Interface mutations in a minibinder against a UPF0033 domain-containing protein

The target was a UPF0033 domain-containing protein from Gammaproteobacteria: MIYEYDASSEKCPVPLVQLRLLLKKMSNADFCLLRISDQGSIKDIPKLLTKQGYHYKESWLEKNTLELFISKAPQPLSSNR

The starting design was a 67-residue minibinder: SRRMRIMRRLMRVQRKYARKKAQLIRLENGEEVEEDEDEDGGPPNEATIDTLMDRILRLVDALANAQ

Structure prediction before any mutation:
């Protein structure tokens, strides 16, 4: 299942709190597609994901909007090298 | 209720987090930051931000469990 959360109009730490709640509901088969634009969130959310052991890919949609595709397990296609 | 106590504490820690983060940004820009000498919460550095972030996350977990 892919959870979608558009936080692009929200300021830190609101996206951080909401994302944490969403991550707690995810299984290893689930993904989260997150959008953020607040500079504090852009800095802090990747730190959260790394500390909690999540994997993510970054994509910039606009100059100010970062999209994160988040998973609990490593992507099988992104093998070691 | 316990749920309401957790929510109030979460809101307070979120405000501290936002304040310390703003102070750190100002220091990184070379600005002076007035520190309250009796301020509870530590200096505006990455370690303090990480501690406040961990507190926020723990309170979020507690809120989720309190239903």
């Amino acid at each position: 299942m892919i959870y979608e959360y558009d936080a692009s109009s929200e300021k830190c730490p609101v996206p951080l709190v909401q994302l944490r709640l969403l991550l707690k509901k995810m299984s290893n088969a689930d993904f989260c597609l997150l959008r953020i634009s607040d500079q504090g969130s852009i800095k802090d959310i990747p730190k959260l994901l790394t500390k909690q052991g999540y994997h993510y890919k970054e994509s910039w949609l606009e100059k100010n909007t970062l999209e994160l595709f988040i998973s609990k397990a490593p992507q099988p296609l992104s093998s070691n090298r | 209720s316990r749920r309401m106590r957790i929510m109030r504490r979460l809101m307070r820690v979120q405000r501290k987090y936002a304040r310390k983060k703003a102070q750190l940004i100002r220091l990184e820009n070379g600005e002076e930051v007035e520190e309250d000498e009796d301020e509870d919460g530590g200096p505006p550095n990455e370690a303090t931000i990480d501690t406040l972030m961990d507190r926020i996350l723990r309170l979020v977990d507690a809120l989720a469990n309190a239903q």

The site comprised the target's loop residues C12 and P13 and the helical surface nearby. P13, V14, L16, V17, L21 and L48 offered nonpolar side chains, while R20, K24, K43, K47 and K51 supplied positive charge. Q39, G40 and the acidic D44 completed the site, which the binder faced with two helices.

All structures and binding outcomes described here were predicted by computation, and none was measured. Each step mutated the binder and compared the result with the best design so far, called the template. Below, residues belong to the binder unless identified as the target's.

Step 1. Q14L and M53D were made together. Q14, in helix 1, had rested against target P13, and M53, in helix 2, against target L16. Predicted affinity decreased sharply, and the variant could not be placed reliably on the target. Putting a carboxylate beside a leucine may have been costly, but the effects of the two mutations were not separated.

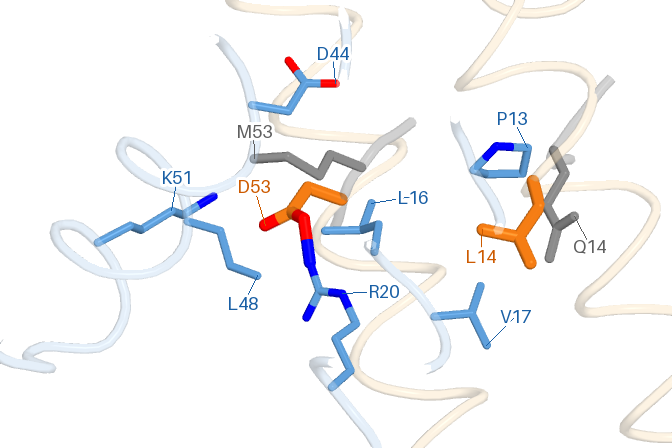
Q14L and M53D near target P13, L16, V17 and D44, with old side chains in gray, new ones in orange and target residues in blue. Here and below, any dashes link polar atoms that lie close in one sampled model; the text goes by what most predictions agree on, which may be fewer bonds.

Step 2. Q14W replaced the glutamine lying against target P13 with tryptophan. The modelled interaction got weaker. No dependable binding arrangement emerged, so the cause was uncertain, although a broad, rigid ring may have fitted poorly beside the target's loop.

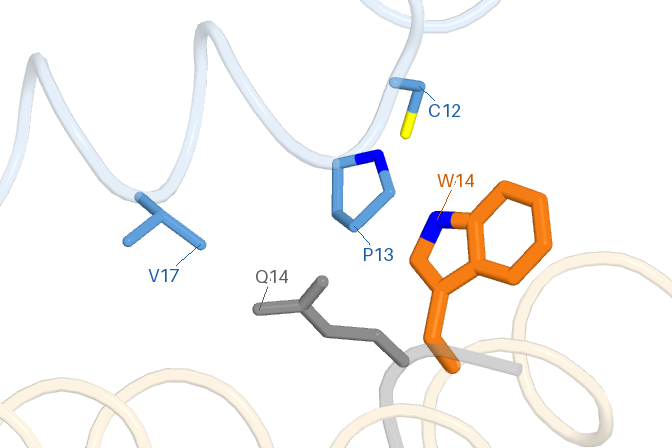
Q14W with target C12, P13 and V17.

Step 3. D61S substituted serine for the helix 2 aspartate that formed salt bridges with target R20 and K24. The mutation was predicted to be severely damaging, and the binder's position became uncertain. A short, neutral serine cannot offset these basic side chains, which suggested that the charge pairing helped anchor this end of the helix.

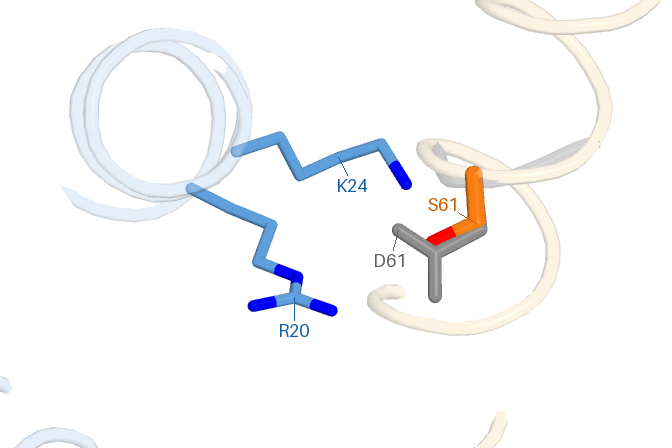
D61S with target R20 and K24, the variant superimposed on the template's pose.

Step 4. V60I added one carbon to the helix 2 valine nestled among target V17, R20 and L21. Predicted affinity decreased, and the isoleucine's contacts could not be assigned with confidence. Because both residues are nonpolar and branched near the backbone, limited space was a plausible explanation.

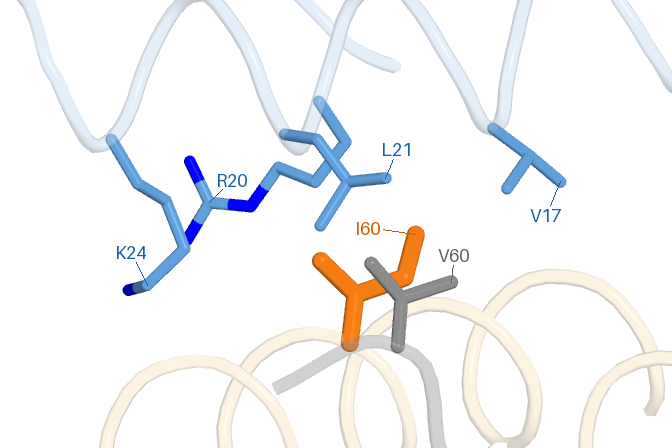
V60I with target V17, R20, L21 and K24.

Step 5. I56F introduced an aromatic ring in helix 2, where isoleucine had only grazed target V17. The modelled interaction became much weaker, with no well-defined complex. Light contact need not mean spare room, and the ring may have crowded either the target or the binder's own helices.

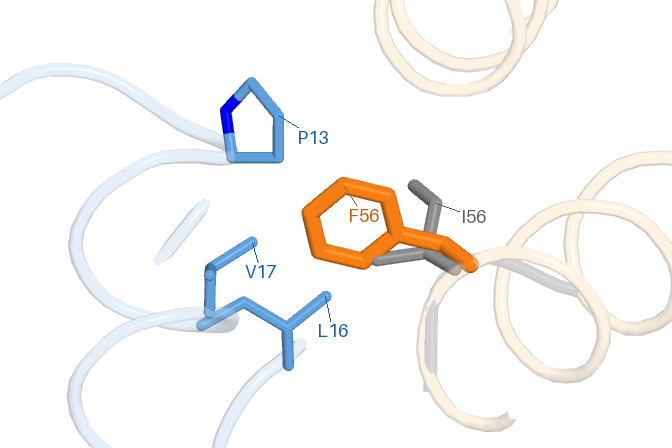
I56F overlaid on the template's pose, with target P13, L16 and V17.

Step 6. K21R exchanged one basic residue for another in helix 1, where lysine had lain against target G40 and formed a salt bridge with target D44. Predicted affinity increased greatly, and the variant became the template. Arginine kept those contacts and also packed against target C12 and K43. Elsewhere, Y17 reached target L16 and I25 reached target Q39. The broader packing probably outweighed the like charges now close together, with R21 near target K43 and K47, and E46 near target D44.

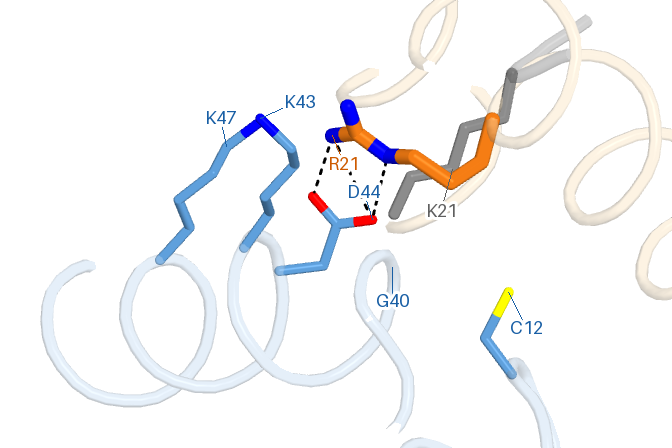
K21R with target C12, G40, K43, D44 and K47.

Step 7. Q14M placed methionine where glutamine now touched target P13 and V17. The modelled interaction got stronger, and the mutation was carried forward. Methionine met the same target residues, while I56 gained contact with target P13 and Y17 lost contact with target L16. A flexible, unbranched, nonpolar side chain probably suited this patch better than a polar amide or the bulky tryptophan of step 2.

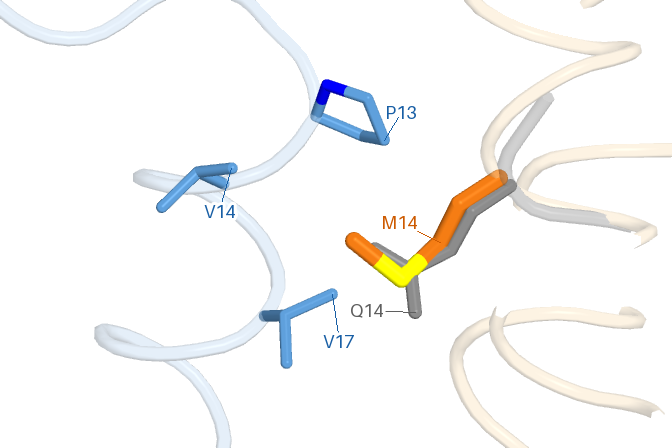
Q14M with target P13, V14 and V17.

Step 8. I49R put arginine in place of a helix 2 isoleucine that had made only glancing contact with target D44 and K47. The change was predicted to be damaging. R49 packed against target D44 and formed a salt bridge with it, but also lay near target K47, which lost its bridge to D50. R21 no longer sat close to target K47, nor E46 to target D44. Despite that relief, adding a positive charge beside the target's lysine may have cost more than the new bridge returned.

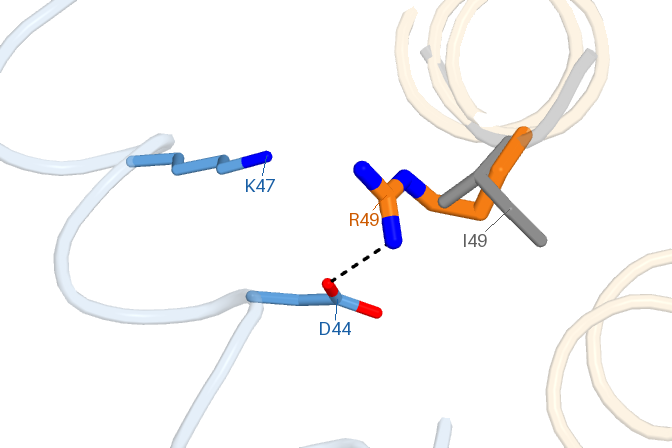
I49R with target D44 and K47.

Step 9. R21M was combined with D54G. R21 had packed against target C12, G40 and K43 and paired with target D44, while D54, in helix 2, had paired with target K51. The combination was predicted to be advantageous and became the template. M21 lay against target C12, G40, K43 and D44, and G54 made no lasting contact. Target K43 also gained packing from L24 and a salt bridge from E46. Keeping the packing while removing a positive charge near the target's lysines may have compensated for the lost bridges, although neither mutation was tested alone.

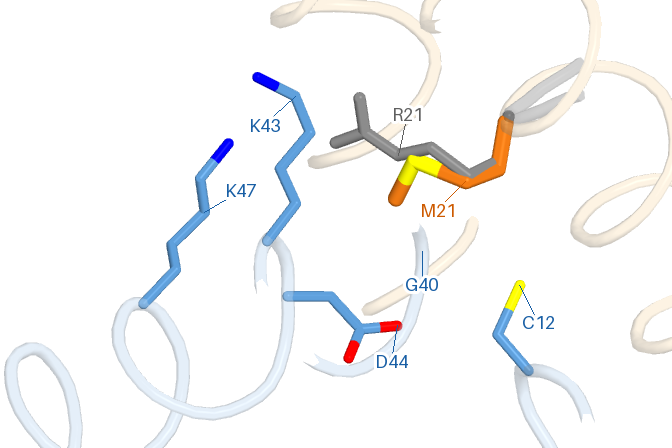
R21M with target C12, G40, K43, D44 and K47.

Step 10. E46Y replaced the helix 2 glutamate that bridged target K43 and K47. Predicted affinity decreased. The tyrosine only brushed target K47, and its neutral ring apparently offered too little to make up for the lost attraction to the lysines.

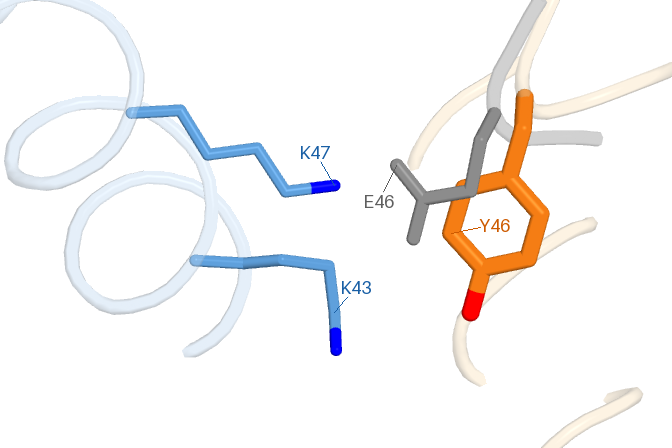
E46Y with target K43 and K47.

Step 11. E28L exchanged a helix 1 glutamate, salt-bridged to target K43, for leucine. The mutation was predicted to be tolerated, with no clear gain, and the template was kept. L28 made only marginal contact with target K43, and L24 no longer packed against that lysine. The bridge may have been dispensable because E46 also paired with target K43.

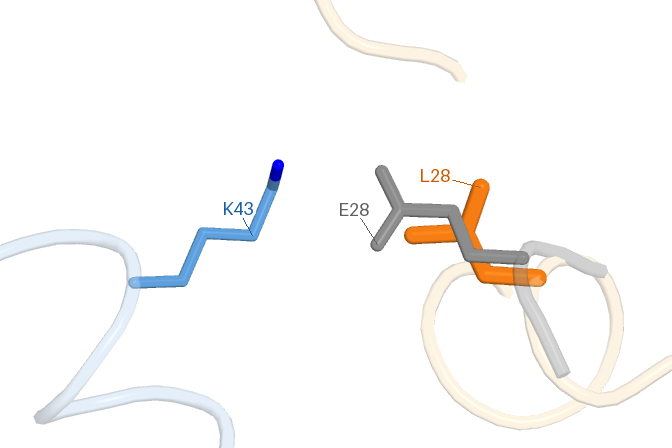
E28L with target K43.

Step 12. Y17F removed the hydroxyl from the helix 1 tyrosine that packed against target C12, P13 and D44 and hydrogen-bonded to the last of these. The modelled interaction got far weaker, and the binder had no reliable placement. Since the ring was retained, the result pointed to the hydroxyl and its bond to target D44 as central to the interface.

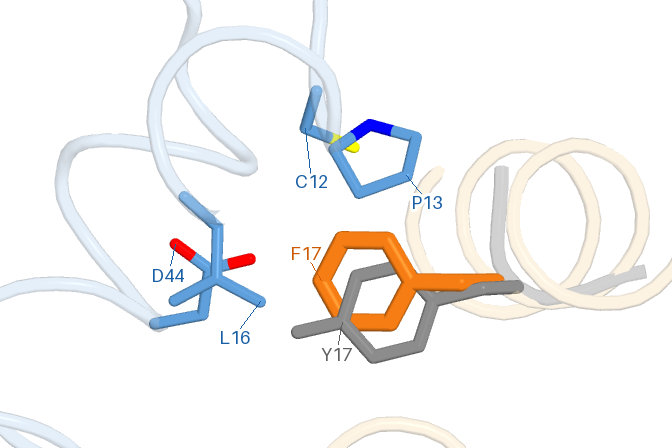
Y17F superimposed on the template's pose, with target C12, P13, L16 and D44.

Step 13. D50R reversed the charge of a helix 2 aspartate that formed salt bridges with target K47 and K51. Predicted affinity was essentially unchanged, and the mutation was not adopted. The arginine made no persistent contact with the target. It may have turned toward solvent and avoided repulsion, and the original bridges appeared to contribute little overall.

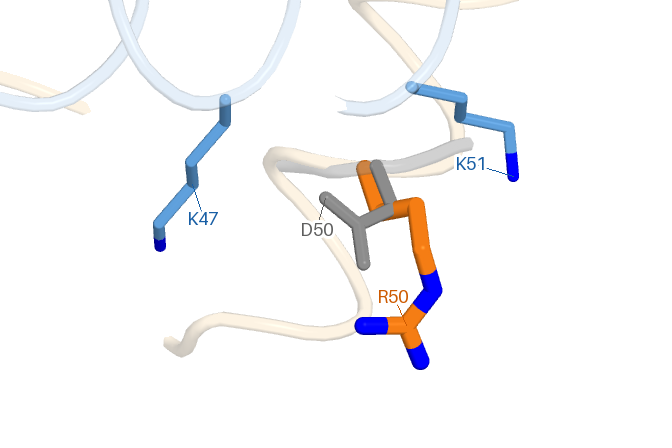
D50R with target K47 and K51.

Step 14. L57F and D61M altered helix 2, where L57 had sat against target R20 and L48, and D61 had paired with target R20 and K24. Together they were predicted to be highly damaging, leaving no trustworthy arrangement of the complex. Loss of the D61 charge could have sufficed, given step 3, so the effect of the larger residue at position 57 remained unknown.

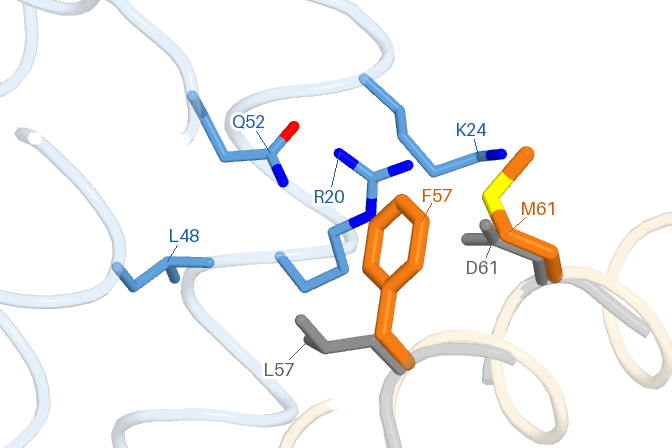
L57F and D61M overlaid on the template's pose, with target R20, K24, L48 and Q52.

Step 15. M14L was paired with D50Q. In the current template, M14 touched target P13, V14 and V17, and D50 bridged target K47 and K51. The modelled interaction got weaker. L14 retained target P13 and V17 but not V14, and Q50 only skimmed the lysines. I56 lost contact with target P13, while Y17 regained target L16. The tolerance of position 50 in step 13 made leucine's shorter reach the likelier cause, though this was not isolated.

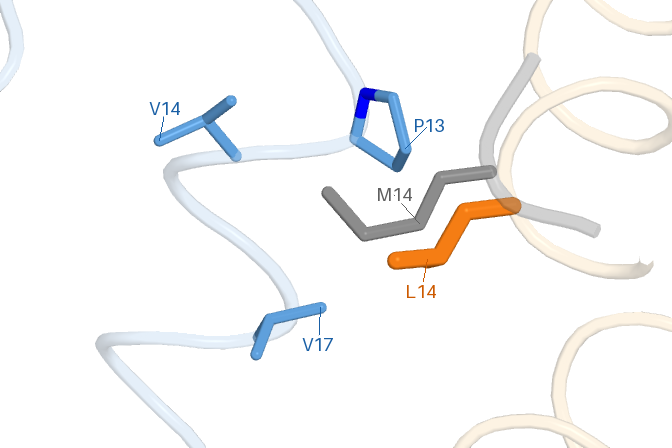
M14L with target P13, V14 and V17.

Step 16. Y17K put lysine in place of the tyrosine that lay against target C12 and P13 and hydrogen-bonded to target D44. Predicted affinity decreased steeply, and no binding position could be established. Although lysine can pair with aspartate, it probably could not reproduce the geometry of a hydroxyl held on a rigid ring.

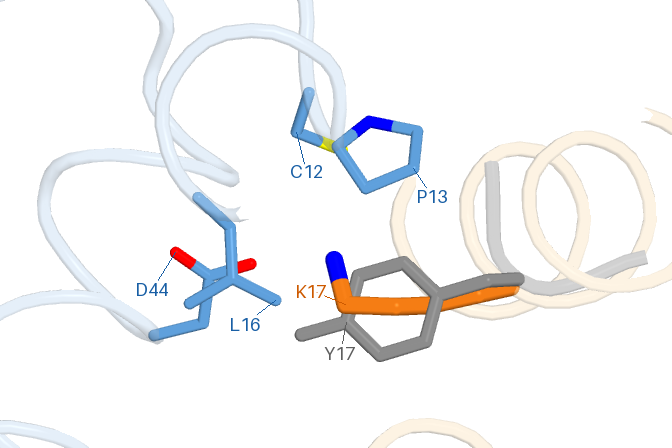
Y17K placed on the template's pose, with target C12, P13, L16 and D44.

Step 17. I25L shifted the branch point of a helix 1 side chain resting on target Q39. The modelled interaction stayed about as strong, and the template was retained. Leucine kept the contact with target Q39, and D61 added packing against target K24. Either aliphatic shape seemed adequate at this end of the site.

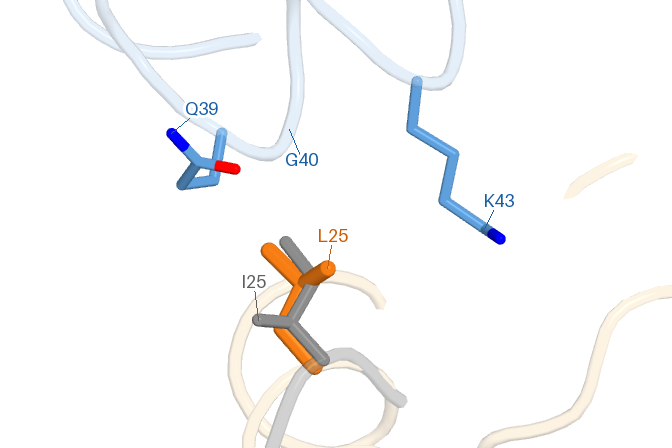
I25L with target Q39, G40 and K43.

Step 18. A18I and L57D were introduced together. A18, in helix 1, had scarcely reached target C12 and P13, whereas L57 had packed against target R20 and L48. A large decrease in predicted affinity followed, and the complex was poorly defined. Aspartate may have sacrificed nonpolar packing despite the nearby target arginine, or isoleucine may have crowded the target's loop; the variant could not distinguish these explanations.

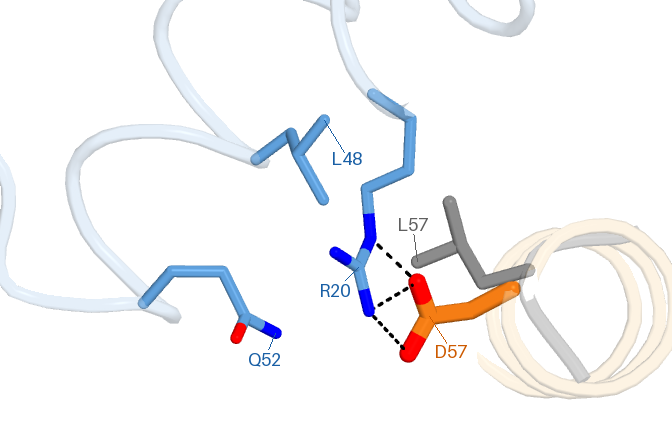
L57D with target R20, L48 and Q52.

The best design was the template from step 9, carrying Q14M, K21M (by way of K21R) and D54G: SRRMRIMRRLMRVMRKYARKMAQLIRLENGEEVEEDEDEDGGPPNEATIDTLMGRILRLVDALANAQ

Its predicted affinity was far higher than that of the starting design, and its interface was modelled with confidence.

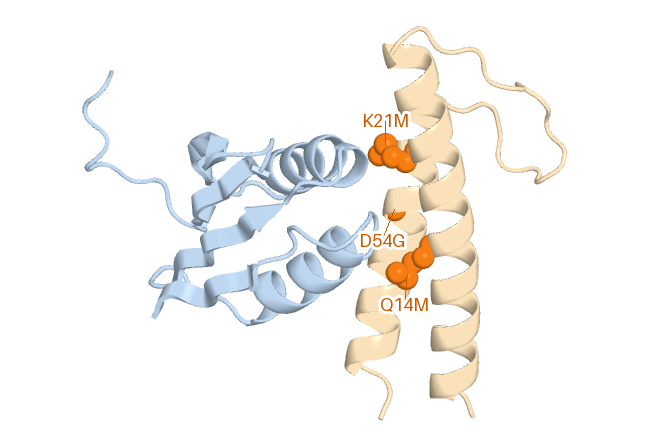
The final complex, with the target in pale blue, the binder in pale orange and side chains that differ from the start as orange spheres.

On helix 1, the predictions favored close packing around target C12 and P13, with a tyrosine at position 17 hydrogen-bonded to target D44. Position 14 did best with a long, flexible, nonpolar methionine against target P13, V14 and V17. Position 21 favored a long side chain spanning target C12, G40 and K43, and did not need a positive charge, at least when methionine was accompanied by G54. L24 and either isoleucine or leucine at position 25 extended the packing to target K43 and Q39.

On helix 2, the predictions favored acidic residues at position 61, facing target R20 and K24, and at position 46, facing target K43 and K47. Between them, the best design kept nonpolar M53, I56, L57 and a compact V60, although positions 53 and 57 were varied only in double mutants. Salt bridges from positions 28, 50 and 54 appeared dispensable. The predictions argued against replacing Y17, neutralizing E46 or D61, adding positive charge at position 49, enlarging V60, or placing bulky aromatic rings at positions 14 and 56.